The target is a DUF6445 family protein from Xanthomonadaceae, possibly a single domain of it, and the binder is a 116-residue nanobody.

Target sequence: MQPLQSHGKFRLTLANDVGRARVHTDHSHWSGILYLSAPEHCQGGTEFFRHRRTNTDRLALNPAELAALGYADGAAMHRDIIERDSNDESAWEPTMTIPMRFNRLVLLRPWFWHTAGPAFGDCAENGRLVYLMFFEQAG

Starting nanobody: EVKLVESGGGLVQPGGSLRLSCAASGSIALLLAIGWYRQTPGKQRDLVADILNDGTLRYGDSVKGRFTISRDNTKNTVYLQMNSLKPEDTAVYYCYGKDVRGVDYWGQGTQVTVSS

Here is the predicted structure of the unmutated complex.
């Protein structure tokens, strides 16, 4: 059997590629973002949010948290928050940004509300370049 | 904690049918996905079918049109109806779940053998 493995890929995004990334969570146990844009081009970073209407900063992680928020299950919570509000900028209060720096690795718990932040640049040399990793926990 | 228990495996002739069941217990309200993987000796586990928390169904390419996944919410059970079985469907079939934290849960597996 193979050991627990991360998934890794490079991603380049440019200012023209689409607007701001949607607020989301990931399905991994840990998410990693290695910033690889040249230092003189680094801008933005990984952004975290509070959902204003529900006053939450993450998904519920146990049945007691779901019940306290009034959700029957995780699917109901996802529909009410992410599917409804992900692209509505007014629904989210910024709480933290981890600034992009060349060769900085961000490790985050993916159940917090977050975005990749804005893309920038117009070519491979000056664009937003990252190496993304998603770590699973084997059963 | 989630516990998954499979049943319904066995020996069947080519062209036959078999229905697998997976009983789920524990804190299933936080599952993002539940379904089936299969493994033949010396190979990695492959997705057979699963149900995502939004109701989306996914099937592996080799089983589309022959296998059907379904769920009975009153019994907390997921089923895999396998029709038109072929020798290459011979494998250990595992019930699988993933929760909101990215934790994978696996059953013990049930053997399906398709042979004359």
């Amino acid at each position: 059997m193979q050991p627990l493995q991360s998934h890794g890929k490079f991603r380049l995004t440019l200012a023209n590629d689409v607007g701001r990334a949607r607020v989301h969570t990931d399905h991994s146990h840990w998410s990693g973002i290695l910033y690889l844009s040249a230092p003189e081009h680094c801008q933005g970073g990984t952004e975290f949010f509070r959902h204003r209407r529900t006053n939450t900063d993450r998904l519920a992680l146990n049945p007691a948290e779901l019940a306290a928020l009034g959700y029957a299950d995780g699917a109901a919570m996802h529909r009410d928050i992410i599917e409804r509000d992900s692209n509505d900028e007014s629904a989210w209060e910024p709480t933290m940004t981890i600034p992009m720096r060349f060769n900085r690795l961000v490790l985050l718990r993916p159940w917090f509300w977050h975005t990749a932040g804005p893309a920038f640049g117009d070519c491979a040399e000056n664009g937003r370049l990252v190496y993304l990793m998603f770590f699973e926990q084997a059963g | 904690e989630v516990k998954l228990v499979e049943s319904g495996g066995g020996l069947v002739q080519p062209g036959g049918s078999l229905r697998l069941s997976c009983a789920a217990s524990g804190s299933i309200a936080l599952l993002l996905a539940i379904g089936w993987y299969r493994q033949t000796p010396g190979k990695q586990r492959d997705l057979v079918a699963d149900i995502l928390n939004d109701g989306t169904l996914r099937y592996g390419d080799s089983v589309k049109g022959r296998f059907t996944i379904s769920r009975d919410n009153t019994k907390n059970t997921v089923y895999l109806q396998m029709n038109s079985l072929k020798p290459e469907d011979t494998a250990v079939y595992y019930c699988y779940g993933k929760d909101v934290r990215g934790v994978d849960y696996w059953g013990q597996g049930t053997q399906v053998t398709v042979s004359s």

The site of interest is mostly loop, taking in target residues 25–28, 59–62, 72–73, 111 and 136–139, along with a strand residue, H29, and helical residues such as L66, G74, A75 and H78. Numbering runs sequentially along each chain, without an antibody scheme.

All structures and binding outcomes here are computed, not measured. Each design is compared with its parent, the best sequence so far. The starting nanobody has no reliably predicted position on the target, so its contacts are unknown.

## Design 1: All three loops

Q: The nanobody receives L30F in CDR1, N53F in CDR2, and K98S and G102Y in CDR3. Does predicted binding rise?

A: No, it falls. Three added aromatic rings and a lost positive charge leave the binding mode unresolved, so no contact explains the drop.

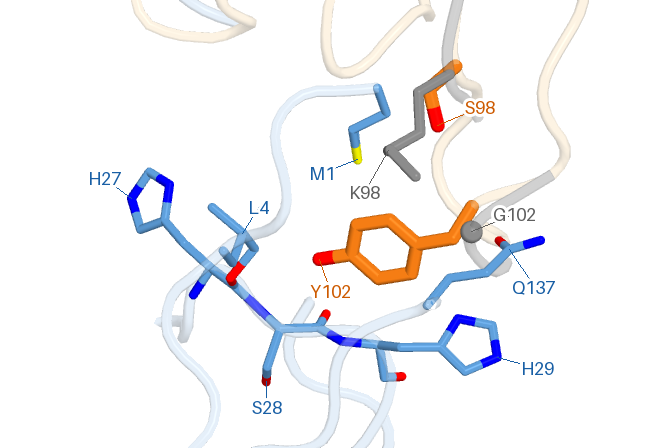
G102Y and K98S near target H27, H29 and Q137, with the old binder overlaid on the new pose, old side chains in gray, new ones in orange and target residues in blue. Here and below, any dashes link polar atoms that lie close in one sampled model; the text follows the consensus of the predictions, so the two can differ.

## Design 2: Charges in CDR3

Q: R101K keeps a positive charge, while G102D replaces a flexible glycine with an acid. Do they compromise predicted binding?

A: Yes, they do. The model still cannot place the nanobody with confidence, and the parent stays.

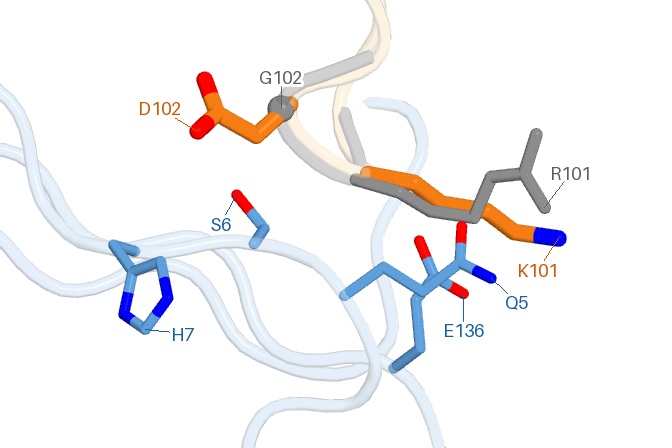
R101K and G102D near target Q5, S6, H7 and E136, with the old binder overlaid on the new pose.

## Design 3: Two rings

Q: Is predicted binding enhanced by S27F, which adds bulk to CDR1, together with K98H, which largely removes a CDR3 charge?

A: No, it is diminished. Neither ring has an identifiable partner, since the placement remains uncertain.

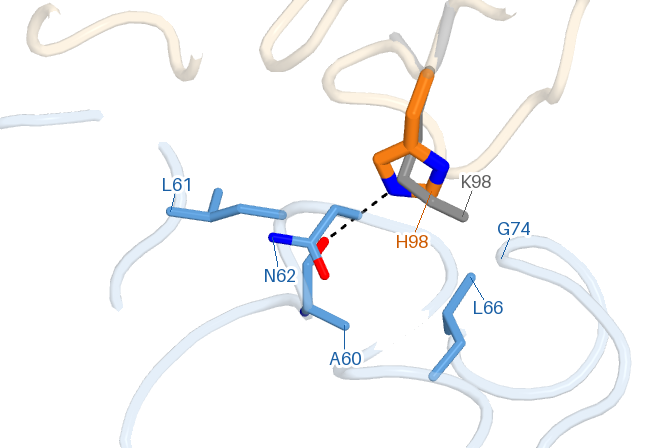
K98H near target L61, N62 and L66, with the old binder overlaid on the new pose.

## Design 4: Phenylalanine and asparagine

Q: L30F makes a CDR1 leucine aromatic, and G102N adds an amide to CDR3. Is the expected affinity higher than the parent's?

A: No, it is lower. There is again no dependable complex from which to read a cause.

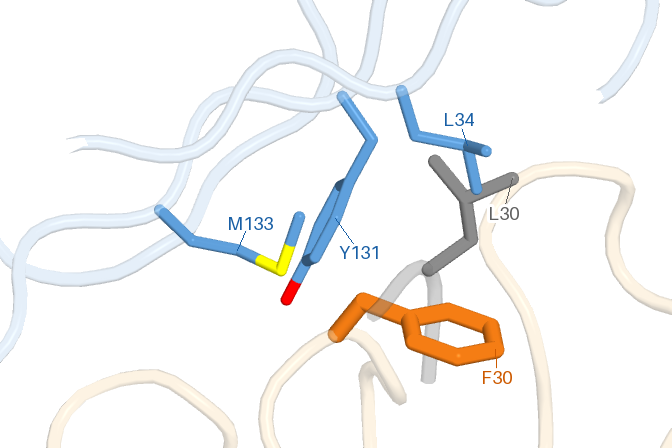
L30F near target L34, Y131 and M133, with the old binder overlaid on the new pose.

## Design 5: Longer CDR3 side chains

Q: Does modelled binding rise after V100L and G102Q, which add a hydrophobic carbon and a polar side chain?

A: No, it falls, and the docking stays ambiguous. Every replacement of binder G102 so far has lost, though always alongside other substitutions.

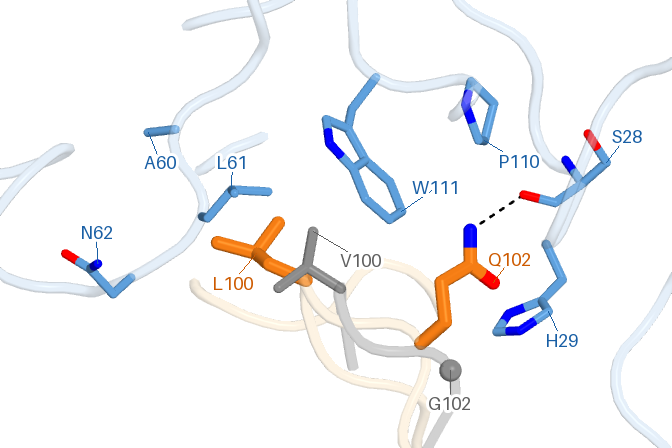
G102Q and V100L near target H29, L61 and W111, with the old binder overlaid on the new pose.

## Design 6: Arginine and methionine

Q: K98R and V100M lengthen two CDR3 side chains while keeping their general character. Do they compromise predicted binding?

A: Yes. Even these conservative substitutions do worse, with no trustworthy contacts to say why.

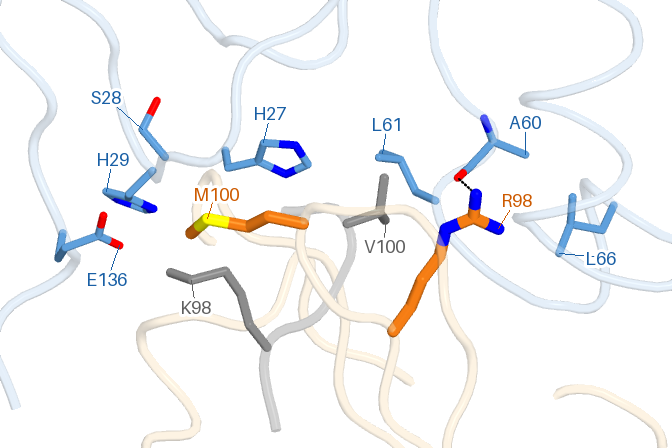
V100M and K98R near target H27, L61 and E136.

## Design 7: One larger, one smaller

Q: L30W enlarges a CDR1 side chain, and R101G removes one from CDR3. Is predicted binding enhanced?

A: No, it is diminished. The binding mode is still undefined, and the starting sequence remains the parent.

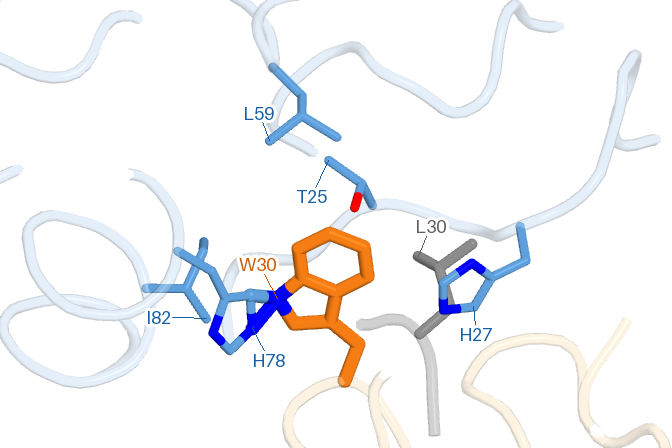
L30W near target H27, L59 and H78, with the old binder overlaid on the new pose.

## Design 8: Positions 52 and 104

Q: L52F makes a CDR2 leucine aromatic, and D104E extends a CDR3 acid by one carbon. Is the expected affinity higher than the parent's?

A: Yes, much higher, and the nanobody now takes a defined position. Binder F52 rests against target H27, plausibly a good match between two rings. Binder E104 lies against target E136 and forms backbone-to-backbone hydrogen bonds with target Q137 and G139.

Those bonds may help offset the closeness of the two negative charges. Aspartate has the same backbone, however, so they do not explain a preference for glutamate. Neither substitution can take sole credit, and both carry forward.

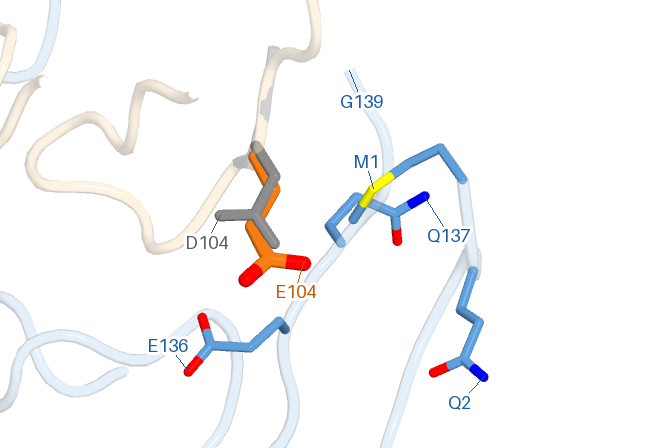
D104E near target E136, Q137 and G139.

## Design 9: Positions 30 and 101

Q: Binder L30 touches target L61, N62 and L66. Binder R101 leans on target W111, and its backbone hydrogen-bonds to target H29. Does predicted binding rise after L30F and R101T?

A: No, it falls sharply, and the defined pose disappears. Phenylalanine may fit poorly among the target's leucines, or threonine may be too short to reach its tryptophan. Both substitutions are dropped.

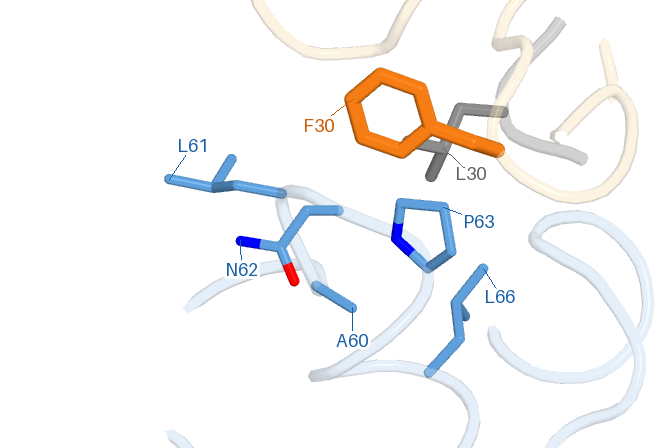
L30F near target L61, N62 and L66.

## Design 10: Positions 32 and 103

Q: Binder L32 in CDR1 contacts target H27, and binder V103 in CDR3 contacts target Q137. Do L32Q and V103I compromise predicted binding?

A: No, they improve it. Both new residues keep the same partners, and the unchanged binder V100 gains contact with target L59 and L61. A polar amide may suit the histidine, and CDR3 may settle more closely, but the two effects cannot be separated. This design becomes the parent.

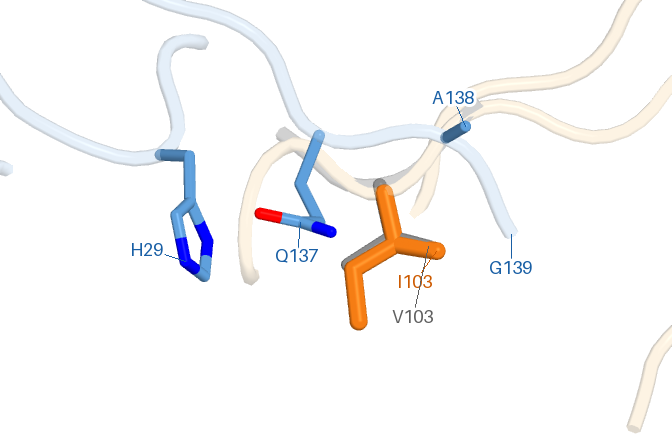
V103I near target H29 and Q137.

## Design 11: Aromatics in CDR2

Q: Binder N53 touches target A75, while binder R58 has no consistent partner. Is predicted binding enhanced by N53Y and R58F?

A: No, it is greatly diminished, and the nanobody can no longer be placed reliably. The contacts do not reveal which ring is responsible. The parent stays.

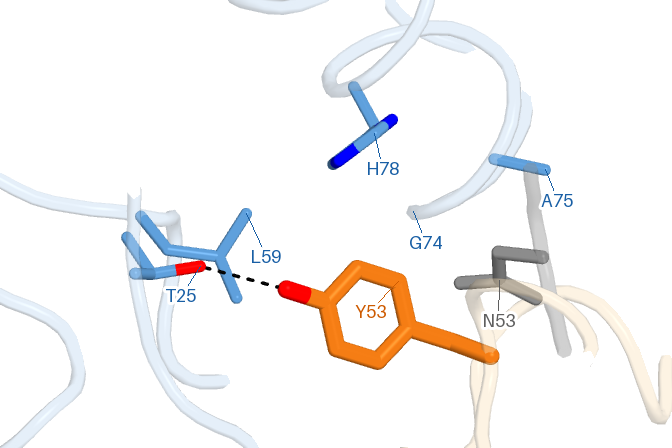
N53Y near target G74, A75 and H78.

## Design 12: Four contact residues

Q: Binder L30 meets target L61, N62 and L66, and binder D54 meets target H78. Binder V100 touches target L59 and L61, and binder I103 touches target Q137. Does a design with L30I, D54F, V100I and I103P show higher expected affinity?

A: No, far lower, with no settled pose. Proline could distort the CDR3 backbone beside the hydrogen bonds of binder E104, but the other three substitutions also disturb contacts. None is kept.

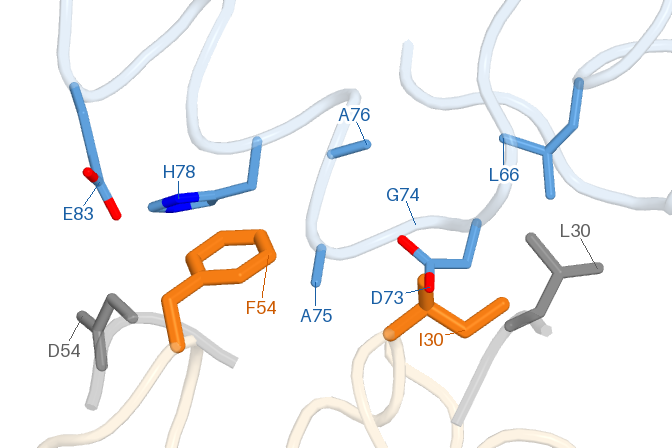
L30I and D54F near target L66, G74 and H78, with the variant overlaid on the parent's pose.

## Design 13: Around the target's histidines

Q: Binder Q32 and F52 both touch target H27. Binder L30 still sits by target L61, N62 and L66, and binder R101 by target H29 and W111. Does modelled binding rise after L30Y, Q32E, F52L and R101K?

A: No, it drops steeply, and the placement becomes uncertain. Undoing L52F removes a ring from beside target H27, which may matter, but three other substitutions share the suspicion. The parent is unchanged.

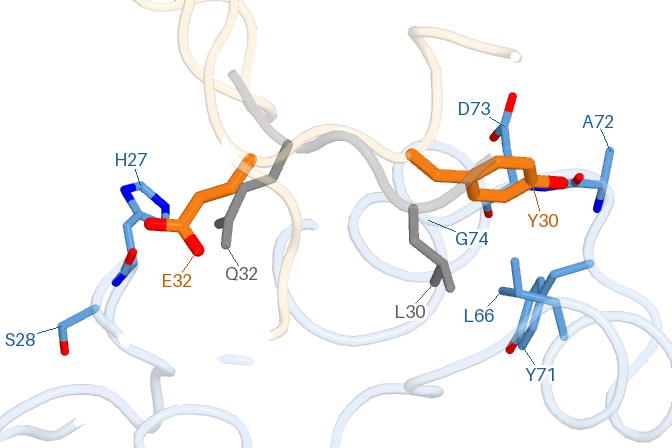
L30Y and Q32E near target H27, L66 and G74, with the variant overlaid on the parent's pose.

## Design 14: Three hydroxyls and an arginine

Q: Binder I28 in CDR1 and T56 in CDR2 make no lasting contact, while binder N53 touches target A75 and binder I103 touches target Q137. Do I28T, N53Y, T56R and I103T compromise predicted binding?

A: No, they improve it, and all four carry forward. Binder Y53 spans target H27, G74, A75 and H78, a broader surface than asparagine reached. Binder T103 stays against target Q137 and adds a hydrogen bond, which isoleucine's side chain cannot make. Binder R56 only grazes target H27, and binder T28 still has no regular partner.

Elsewhere, binder R101 gains contact with target L61 and a hydrogen bond to its backbone, while binder Q32 loses its packing against target H27. The tyrosine and the new hydrogen bonds are plausible contributors. Since N53Y is tolerated here, the loss in design 11 probably reflects R58F or the different sequence context.

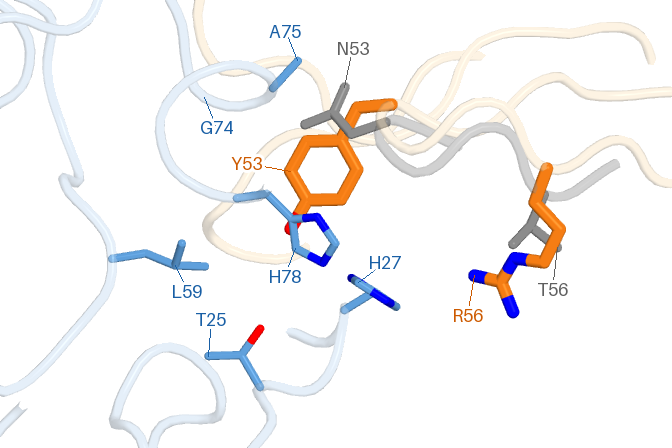
N53Y and T56R near target H27, G74, A75 and H78.

## Design 15: Positions 100 and 105

Q: Binder V100 sits against target L59 and L61, and binder Y105 against target G139. Is predicted binding enhanced by V100M and Y105E?

A: No, it is greatly diminished. Binder M100 touches target G74 instead of the two leucines, and binder E105 hardly reaches target G139. Binder T103 loses its packing against target Q137, although binder L30 picks up target P63 and binder Q32 regains packing on target H27. CDR3 seems to sit less snugly, and another acid near target E136 may add repulsion. Neither substitution is kept.

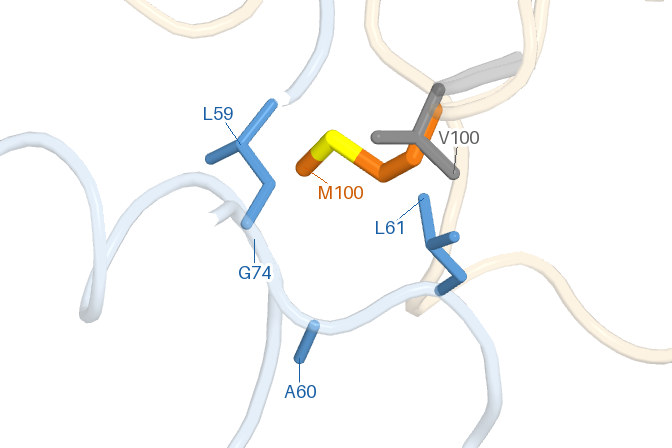
V100M near target L59, L61 and G74.

## What the predictions favor

Design 14 is the best overall, with a confidently modelled interface and far better predicted binding than the start. It carries I28T, L32Q, L52F, N53Y, T56R, V103T and D104E.

Final nanobody: EVKLVESGGGLVQPGGSLRLSCAASGSTALLQAIGWYRQTPGKQRDLVADIFYDGRLRYGDSVKGRFTISRDNTKNTVYLQMNSLKPEDTAVYYCYGKDVRGTEYWGQGTQVTVSS

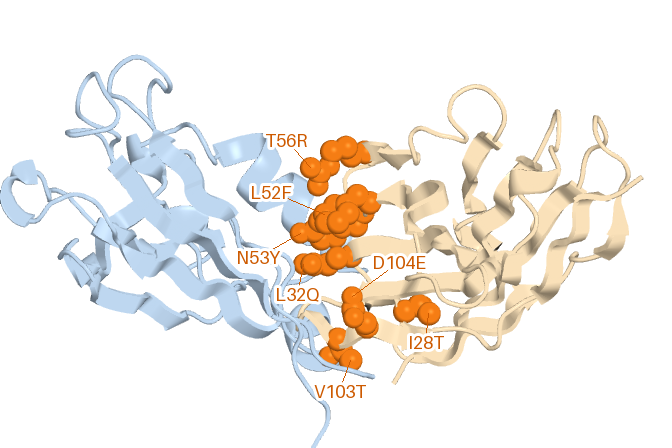
The whole final complex, with the target in pale blue, the binder in pale orange and side chains that differ from the start as orange spheres.

Around target H27, the predictions favor aromatic rings at binder positions 52 and 53, with Y53 also covering target G74, A75 and H78. Polar partners complete this patch: binder Q32 hydrogen-bonds to the histidine, and binder K98 bonds to its backbone while forming a salt bridge with target E136.

At target L59, L61 and L66, they favor modest aliphatic side chains, binder L30 and V100. Nearby, binder A29 forms a backbone hydrogen bond with target G74, and the long binder R101 links target H29, L61 and W111.

Along target residues 136–139, they favor a CDR3 that pairs backbone to backbone through G102 and E104, with a small hydrogen-bonding side chain at binder 103 and a tyrosine at 105.

The substitutions to avoid are replacements of binder L30, V100, R101 or G102, proline at 103, phenylalanine at 54 or 58, and an acid at 32 or 105. Each appears only in designs predicted to bind worse, but always with other changes, so these are cautions about combinations more than verdicts on single residues.